Fitting a nanobody to a DUF86 domain-containing protein

The surface covered by this nanobody was a largely helical patch of a DUF86 domain-containing protein from Gammaproteobacteria, with hydrophobic side chains lying among charged ones. Every structure and binding effect described here was predicted by computation, and none was measured in a laboratory.

The target sequence: MTSPSYFAEYLPPFLKAMYVVNRELRYWLNTRSRLTNVIPVTAEWISHLEEDQESADIVQSFTSRFGRLQDLMSKRLFRTLILLEGGEAESLIDILNVMEKRGILENLLDWQALRKLRNDLTHEYFDDYQRMAEAINATYAAANVLENIVLNCREYAINNLHISADEINSNT

The starting nanobody: EVQLVESGGGLVQTGDSLRLSCAASGSISSSATMAWFRQAPGKQRELVARVDGDGSTGYADFAKVRFTISRDTAKQTVYLQMSSLRPEDTAVYYCAVPQLGKTYWGQGTQVTVSS

Predicted structure:
């Protein structure tokens, strides 16, 4: 067994972050699946959400979980991974630059695009139904990007930090 | 459909200032993020700064104090004001407009800081 390539005191918070991110990803993907038959949505469809409480609730869960997932990934998962390596990164931009250098973010600009979508979705007014529809459709299409980031983080932890796959899997 | 053209680079001395500009041709959303990256010789590129459509900004730690990003939404132009330049700031600086699945990139402008 090789020696760990990480600071052991940060392993528990990293494993917890992996668990919470994976759980939120599952919840988001489940909510996403409830939109499959309506995607792509249109400005017209958005304009009638006030009259369709079930669809409005699904959209609210979809958008809210998307934002929470991004926060958990950047503020907990990425940050604890940096701490495991004994690194420091105070700004989110520095964290994202490190994640791209590690191959966890294949393209850092995808993260910036996800952040724009989150901002577009957090406005609760519907006076620009076309912008909202476009944001929902693009967010729906982004699932593979989010899944790949989580997978890449897991693979980096196993292959480069030598964290046991059993430990990561038992906490997910 | 969208082209980004950077300008304002050059050869300067340590301690100097430069202002980079990047103008987009073609239509971009007024809510789009505009960003500056840099790539030094032999290194991977890195995000320097971003400005969102609502005007909020973010900076890498090395840039927080010395660089200022701004935009002119009507001109579809983003600026990077760089001050107190150091030799380690020597890089090609790229403008980018992030879009999921496809990001628009400029051709880059060289900044060289001599001691």
């Amino acid at each position: 067994m090789t020696s760990p390539s990480y600071f052991a005191e940060y392993l528990p918070p990293f494993l917890k972050a992996m668990y919470v991110v994976n759980r939120e990803l599952r919840y988001w993907l489940n909510t996403r699946s409830r939109l499959t038959n309506v995607i792509p949505v249109t400005a017209e469809w958005i304009s009638h959400l006030e009259e369709d409480q079930e669809s409005a609730d699904i959209v609210q869960s979809f958008t809210s979980r998307f934002g929470r997932l991004q926060d958990l990934m950047s503020k907990r998962l990425f940050r604890t991974l940096i701490l495991l390596e004994g690194g420091e990164a105070e700004s989110l931009i520095d964290i994202l630059n490190v994640m791209e250098k590690r191959g966890i973010l294949e393209n850092l600009l995808d993260w910036q695009a996800l952040r724009k979508l989150r901002n577009d979705l957090t406005h609760e007014y519907f006076d620009d139904y076309q912008r909202m529809a476009e944001a929902i459709n693009a967010t729906y299409a982004a699932a593979n990007v989010l899944e790949n980031i989580v997978l890449n983080c897991r693979e980096y932890a196993i292959n480069n930090l030598h964290i046991s796959a059993d430990e990561i899997n038992s906490n997910t | 459909e969208v082209q980004l053209v950077e300008s304002g680079g050059g050869l300067v001395q340590t301690g100097d200032s430069l202002r980079l500009s990047c103008a987009a041709s073609g239509s971009i959303s007024s809510s789009a993020t505009m960003a500056w990256f840099r790539q030094a010789p032999g290194k991977q590129r890195e995000l320097v700064a971003r400005v969102d459509g609502d005007g909020s900004t973010g900076y890498a730690d090395f840039a927080k104090v010395r660089f200022t990003i701004s935009r002119d939404t009507a001109k579809q132009t983003v600026y990077l004001q760089m001050s107190s330049l150091r030799p380690e700031d020597t890089a090609v600086y790229y403008c980018a407009v992030p879009q999921l699945g496809k990001t628009y990139w400029g051709q880059g402008t060289q900044v060289t800081v001599s001691s």

Residues are numbered sequentially along each chain, with no antibody numbering scheme. At the outset, the binder's framework residues F37, L47 and W105 covered a hydrophobic stretch formed by the target's I93, L108 and L109. CDR1 reached the target's K116, CDR2 met its R115, and CDR3 lay across its L109, A113 and A142. Each trial changed the parent sequence, meaning the best design up to that point.

1. Versus the parent sequence, G101F in CDR3 was predicted to bind far worse. The glycine had only grazed the target's D110, and the phenylalanine variant could not be placed reliably. A large ring in place of a flexible glycine may have been hard to accommodate in this sequence, but there were no new contacts to check.

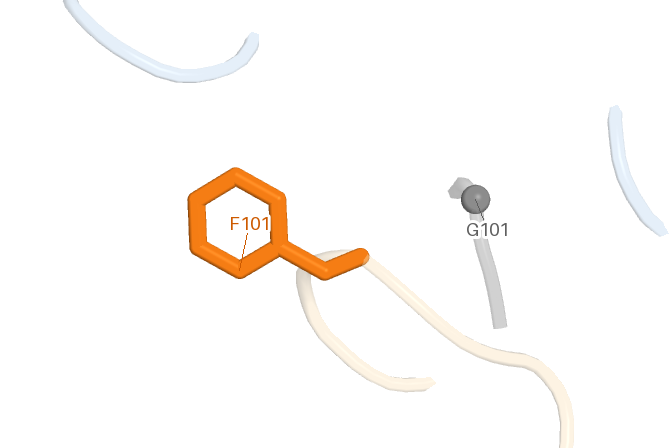
G101F laid onto the earlier design's pose, with no target residue near enough to draw; close-ups show old side chains in gray, new ones in orange and target residues in blue. Each close-up shows one of several predicted models, with close polar atoms joined by dashes; the text follows the consensus of the predictions, so the two can differ.

2. Applied to the parent sequence, D52N+L100F strongly disfavored predicted binding. D52 in CDR2 had formed a salt bridge with the target's R115, while L100 in CDR3 had rested against its D110, A113 and A142. No dependable pose emerged. Losing the charge or enlarging the leucine could each have contributed.

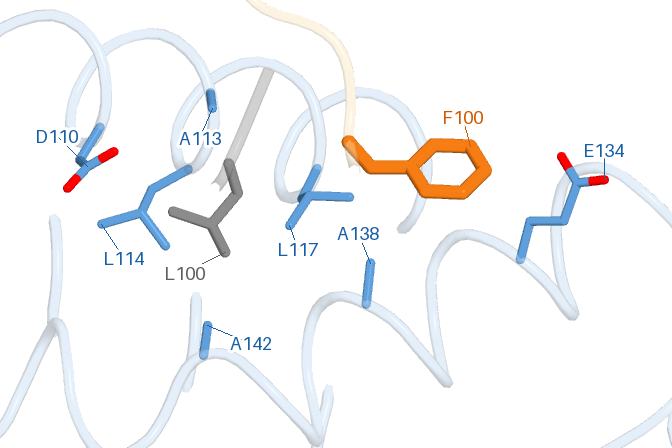
L100F laid onto the earlier design's pose, near target residues A113, L114, L117 and A142.

3. The P98L+L100V variant, altered twice in CDR3, was expected to bind much less tightly than the parent sequence. The proline had sat against the target's L109 and Q112, and the variant's position was uncertain. Both new residues were hydrophobic, so the trouble plausibly lay in shape, whether a freer backbone or a shorter reach.

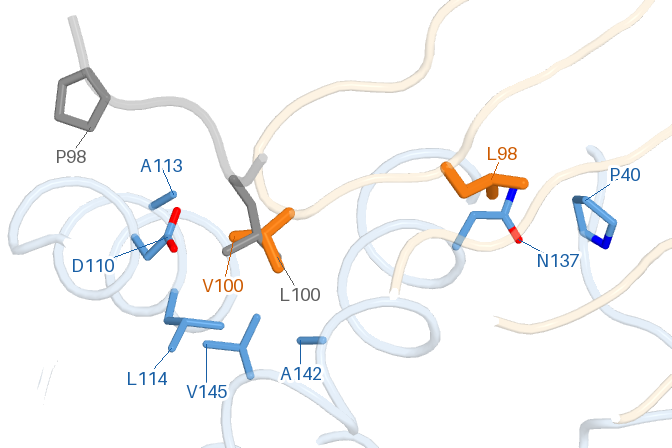
P98L+L100V, with target residues including D110, A113, L114 and A142.

4. When P98S was applied alone, predicted binding fell sharply. Again no trustworthy pose was found. Serine lacks the ring that had met the target's L109 and Q112, suggesting that proline supplied a fitted nonpolar surface, a restraint on CDR3, or both.

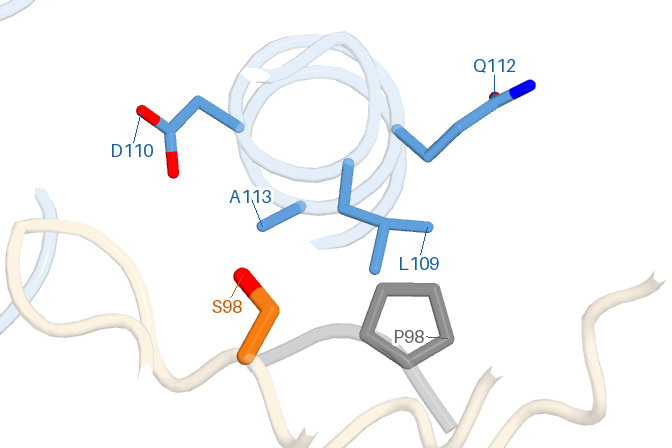
P98S beside target residues L109, D110, Q112 and A113.

5. For G58Y+Y59F in CDR2, computed affinity showed a large decline from the parent sequence. G58 had just brushed the target's I93, and Y59 had made a backbone hydrogen bond to its S91. The variant's placement was unresolved. Phenylalanine could in principle keep a backbone bond, so crowding at position 58 was a possible, unproven cause.

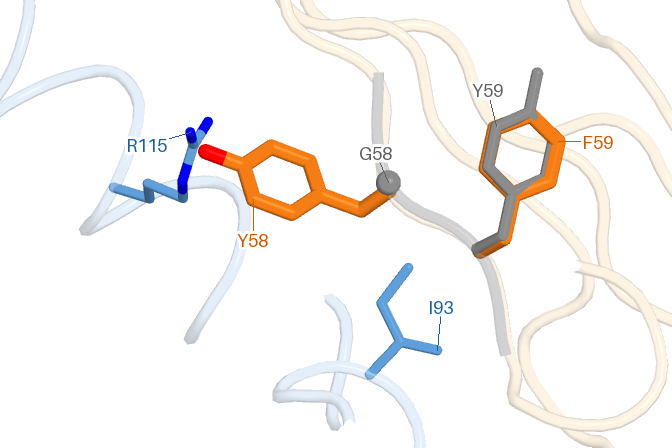
G58Y+Y59F laid onto the earlier design's pose, near target residues I93 and R115.

6. Versus the parent sequence, S56N+L100I was predicted to bind worse. In CDR2, S56 had lightly touched the target's R115, whereas asparagine made no consistent contact. In CDR3, isoleucine kept the target's A113 and reached L114 but gave up D110 and A142. The salt bridge from binder D52 to target R115 also disappeared. These losses could explain the decline, though neither substitution was isolated.

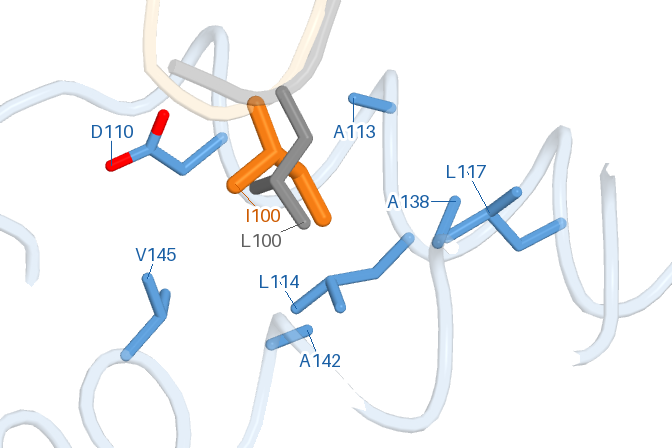
L100I among target residues including D110, A113, L114 and A142.

7. Applied together, A32I in CDR1 and G58A in CDR2 strongly disfavored modelled binding. The original residues had only skimmed the target's K116 and I93, respectively, and the variant had no reliable pose. Both pairs that replaced G58 had fared badly, hinting at little room there, although the accompanying substitutions could have been responsible.

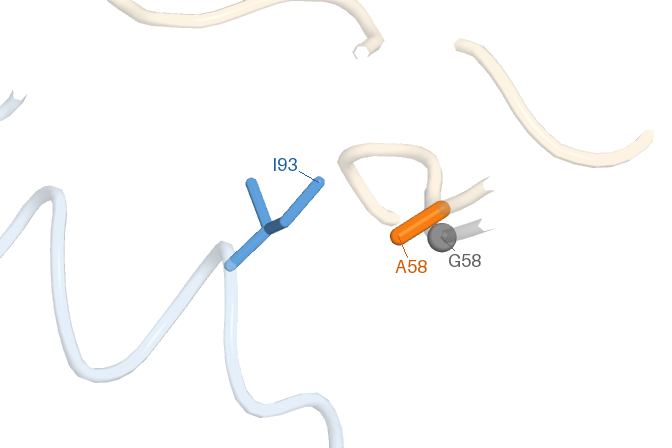
G58A next to target residue I93.

8. The R50G variant in CDR2 was predicted to bind far less tightly than the parent sequence. The arginine had leaned against the target's R115, bringing positive charges together. Glycine removed that repulsion, yet no convincing complex resulted. Stripping away the whole side chain may have left a gap or loosened the binder's strand.

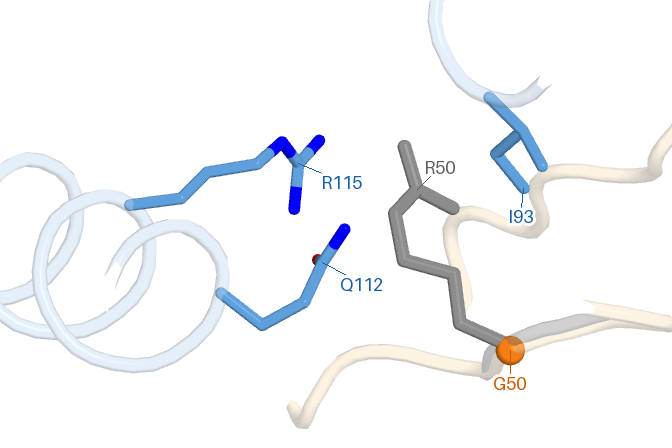
R50G laid onto the earlier design's pose, with target residues I93, Q112 and R115.

9. When R50S was applied instead, predicted binding stayed about flat, and the parent sequence was retained. Serine exchanged the contact and repulsion with the target's R115 for a hydrogen bond to its Q112. Arginine therefore seemed dispensable, provided its replacement still offered some contact or structural support.

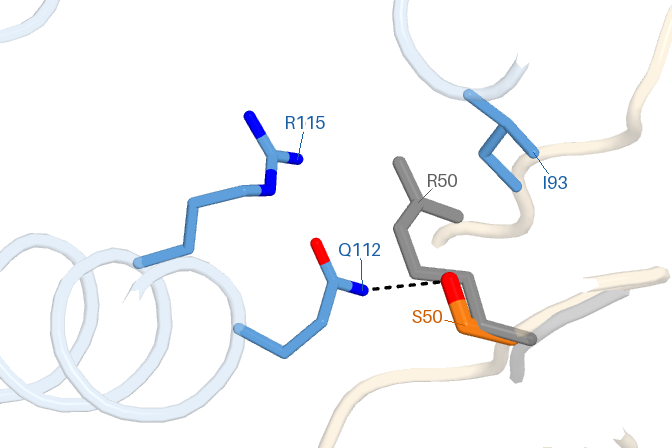
R50S with target residues I93, Q112 and R115.

10. For R50I+G101F, computed affinity improved over the parent sequence, and the pair was carried forward. In a shifted pose, I50 in CDR2 met the target's I93, with no repulsion from R115. F101 in CDR3 spread over the target's D110, A113, L114, L117, A142 and V145, a mostly nonpolar surface suited to an aromatic ring. Binder E46 gained a salt bridge to target K101, and binder L100 reached target L117 and A138. Binder D61 moved away from the like-charged target E90 but lost its hydrogen bond to S91, while binder P98 left target Q112. G101F alone had fared very badly, so its effect apparently depended on position 50; R50I was never tested alone.

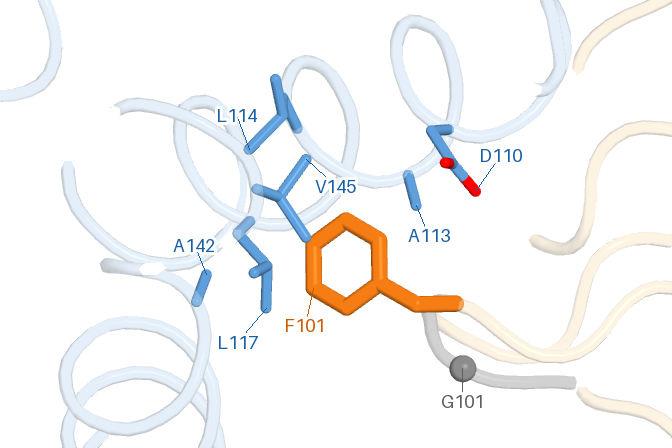
G101F against target residues D110, A113, L114, L117, A142 and V145.

11. Versus the new parent sequence, G53S in CDR2 was predicted to bind far worse. The glycine had no regular contact with the target, and the variant could not be positioned with confidence. Contacts did not explain this, though the loop may have needed a backbone shape that favors glycine.

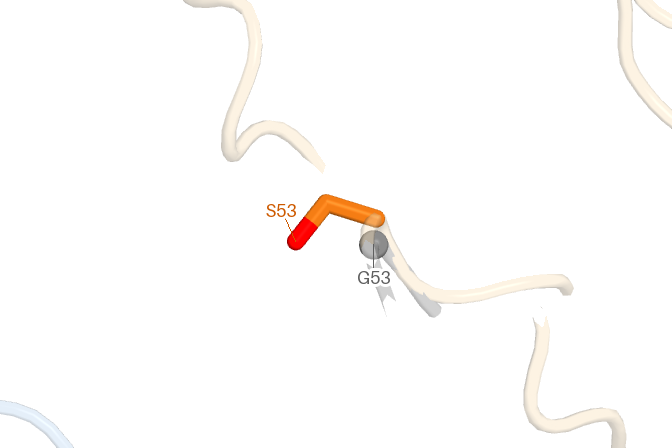
G53S, with no target residue close enough to be drawn.

12. Applied to the parent sequence, S31E+P98Y disfavored predicted binding. In CDR1, a glancing contact with the target's K116 became a backbone hydrogen bond, without a salt bridge. In CDR3, tyrosine kept the target's L109, added A113 and hydrogen-bonded to D110. However, binder I50 lost target I93, and binder L100 lost target L117 and A138. The pair seemed to gain local contacts at the expense of hydrophobic fit elsewhere.

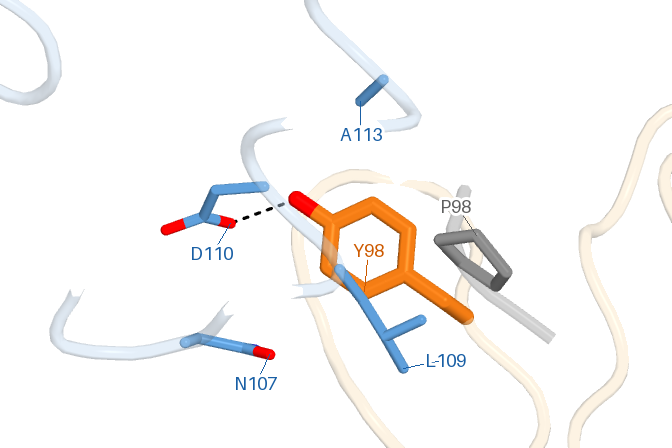
P98Y beside target residues N107, L109, D110 and A113.

13. The T103A variant in CDR3 was expected to bind more tightly than the parent sequence, and replaced it. Alanine gave up threonine's hydrogen bond to the target's N107 but stayed against L109. The pose shifted: binder A96 also reached target L109, and binder S31 and D61 hydrogen-bonded to target K116 and S91, respectively. Binder E46 lost its salt bridge, and binder L100 left target L117 and A138. The smaller side chain may have let the nanobody settle more comfortably around the target's L109.

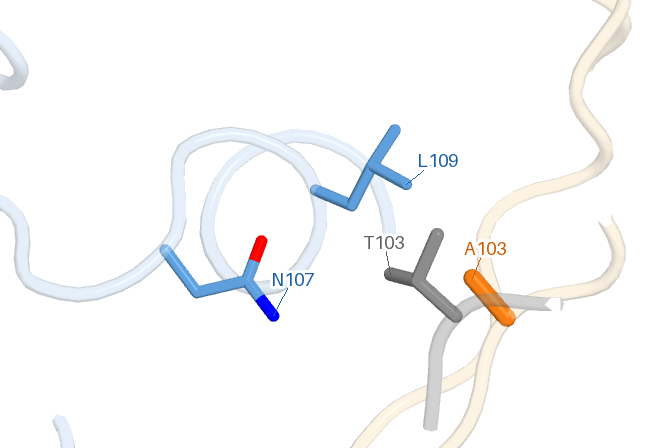
T103A with target residues N107 and L109.

14. When P98R+L100H was applied in CDR3, predicted binding dropped steeply. The proline had contacted the target's L109 and Q112, and the leucine its D110, A113, L114 and A142. No credible pose remained. Charged and polar side chains probably suited this largely nonpolar surface poorly, even with an aspartate nearby, though their effects could not be separated.

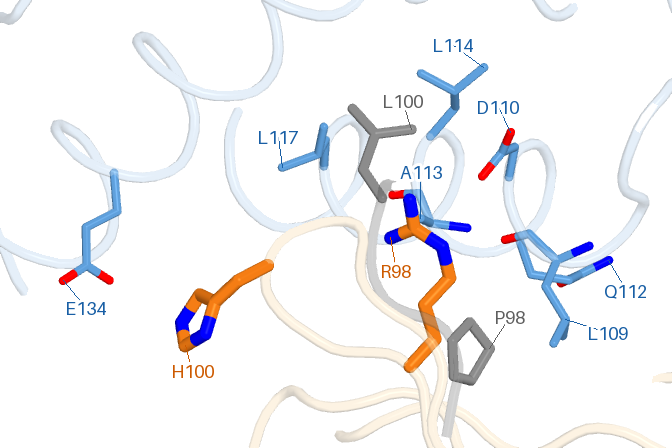
P98R+L100H laid onto the earlier design's pose, near target residues including L109, D110, A113 and L114.

15. For L100F alone, computed affinity declined from the parent sequence. The ring left the leucine's site in favor of the target's L117 and A138. Neighboring binder F101 took over target D110, A113 and L114 but lost A141. Binder D61 lost its hydrogen bond to target S91, and binder A96 its contact with target L109. The extra bulk appeared to rearrange CDR3 into a poorer fit.

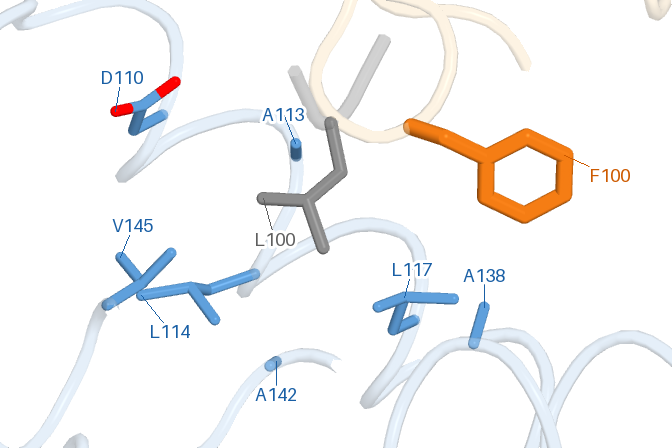
L100F among target residues including A113, L114, L117 and A138.

16. Versus the parent sequence, F101V in CDR3 was predicted to bind far worse. Phenylalanine had lain against the target's A141 and V145, with a backbone hydrogen bond to D110. Valine held no lasting contact, and the hydrogen bonds from binder S31 and D61 to target K116 and S91 vanished too. In this background, the ring's reach seemed to help anchor the wider interface.

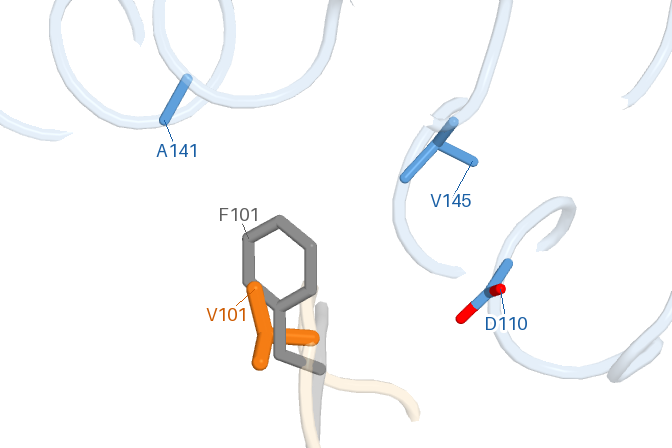
F101V with target residues D110, A141 and V145.

17. Applied to the parent sequence, T33I in CDR1 strongly favored predicted binding and was kept. Threonine had scarcely met the target's K116, whereas isoleucine rested against it, and binder S31 gained a hydrogen bond to target D120. Lysine has a long hydrocarbon stem beneath its charge, which likely made a good partner for isoleucine and helped seat CDR1.

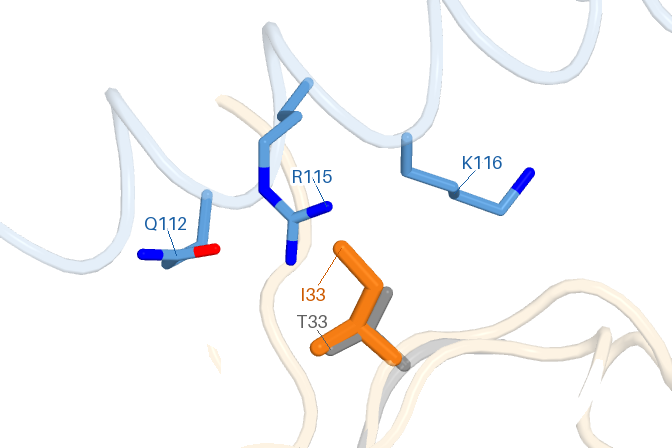
T33I beside target residues Q112, R115 and K116.

18. The L100T variant in CDR3 was predicted to bind much less tightly than the parent sequence. Leucine's contacts with the target's D110, A113, L114 and A142 gave way to a faint touch on L117. Binder P98 lost target A113, and binder F101 lost its backbone hydrogen bond to target D110. Threonine was probably too short and polar to fill the site and support its neighbors.

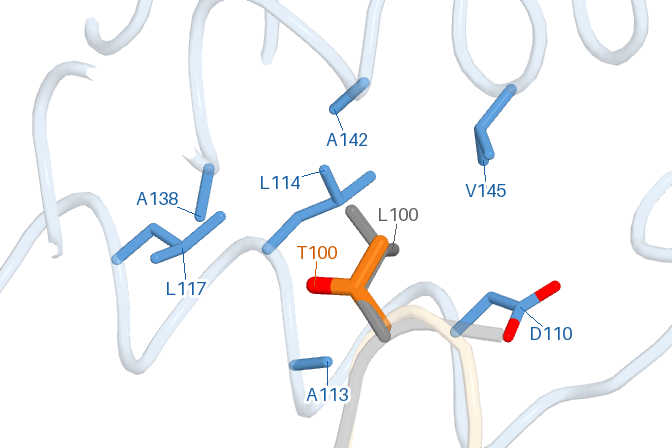
L100T among target residues including D110, A113, L114, L117 and A142.

The best design overall came from trial 17 and carried T33I+R50I+G101F+T103A. It had a confidently modelled interface and was predicted to bind far better than the starting nanobody.

Its sequence: EVQLVESGGGLVQTGDSLRLSCAASGSISSSAIMAWFRQAPGKQRELVAIVDGDGSTGYADFAKVRFTISRDTAKQTVYLQMSSLRPEDTAVYYCAVPQLFKAYWGQGTQVTVSS

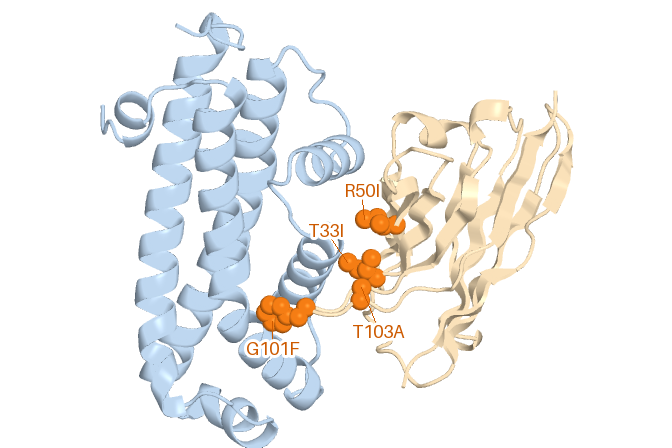
The whole final complex, with the target in pale blue, the binder in pale orange and side chains that differ from the start as orange spheres.

What the predictions favored against this target was closely fitted hydrophobic contact with polar bonds around it. The target's L109 was central, surrounded by the binder's F37, A96, P98, A103 and W105, with small alanine preferred to threonine at position 103. Binder L47 and I50 covered target I93. In CDR3, the favored residues were proline at 98, leucine at 100 against target A113, L114 and A142, and phenylalanine at 101 against target V145, the last succeeding only in designs that also carried I50. Isoleucine at binder position 33 suited target K116. At the edges, the final model had binder S31 hydrogen-bonded to target K116 and D120, binder S30 to target R131, and acidic binder D52 paired with target R115.

The predictions argued against enlarging binder L100 or making it small and polar, shrinking F101 to valine, putting glycine at 50, or replacing P98 or G53. Changes to D52 and G58 also looked risky, although they were tested only in pairs. Throughout, the predicted value of a new contact depended on what happened to the rest of the interface.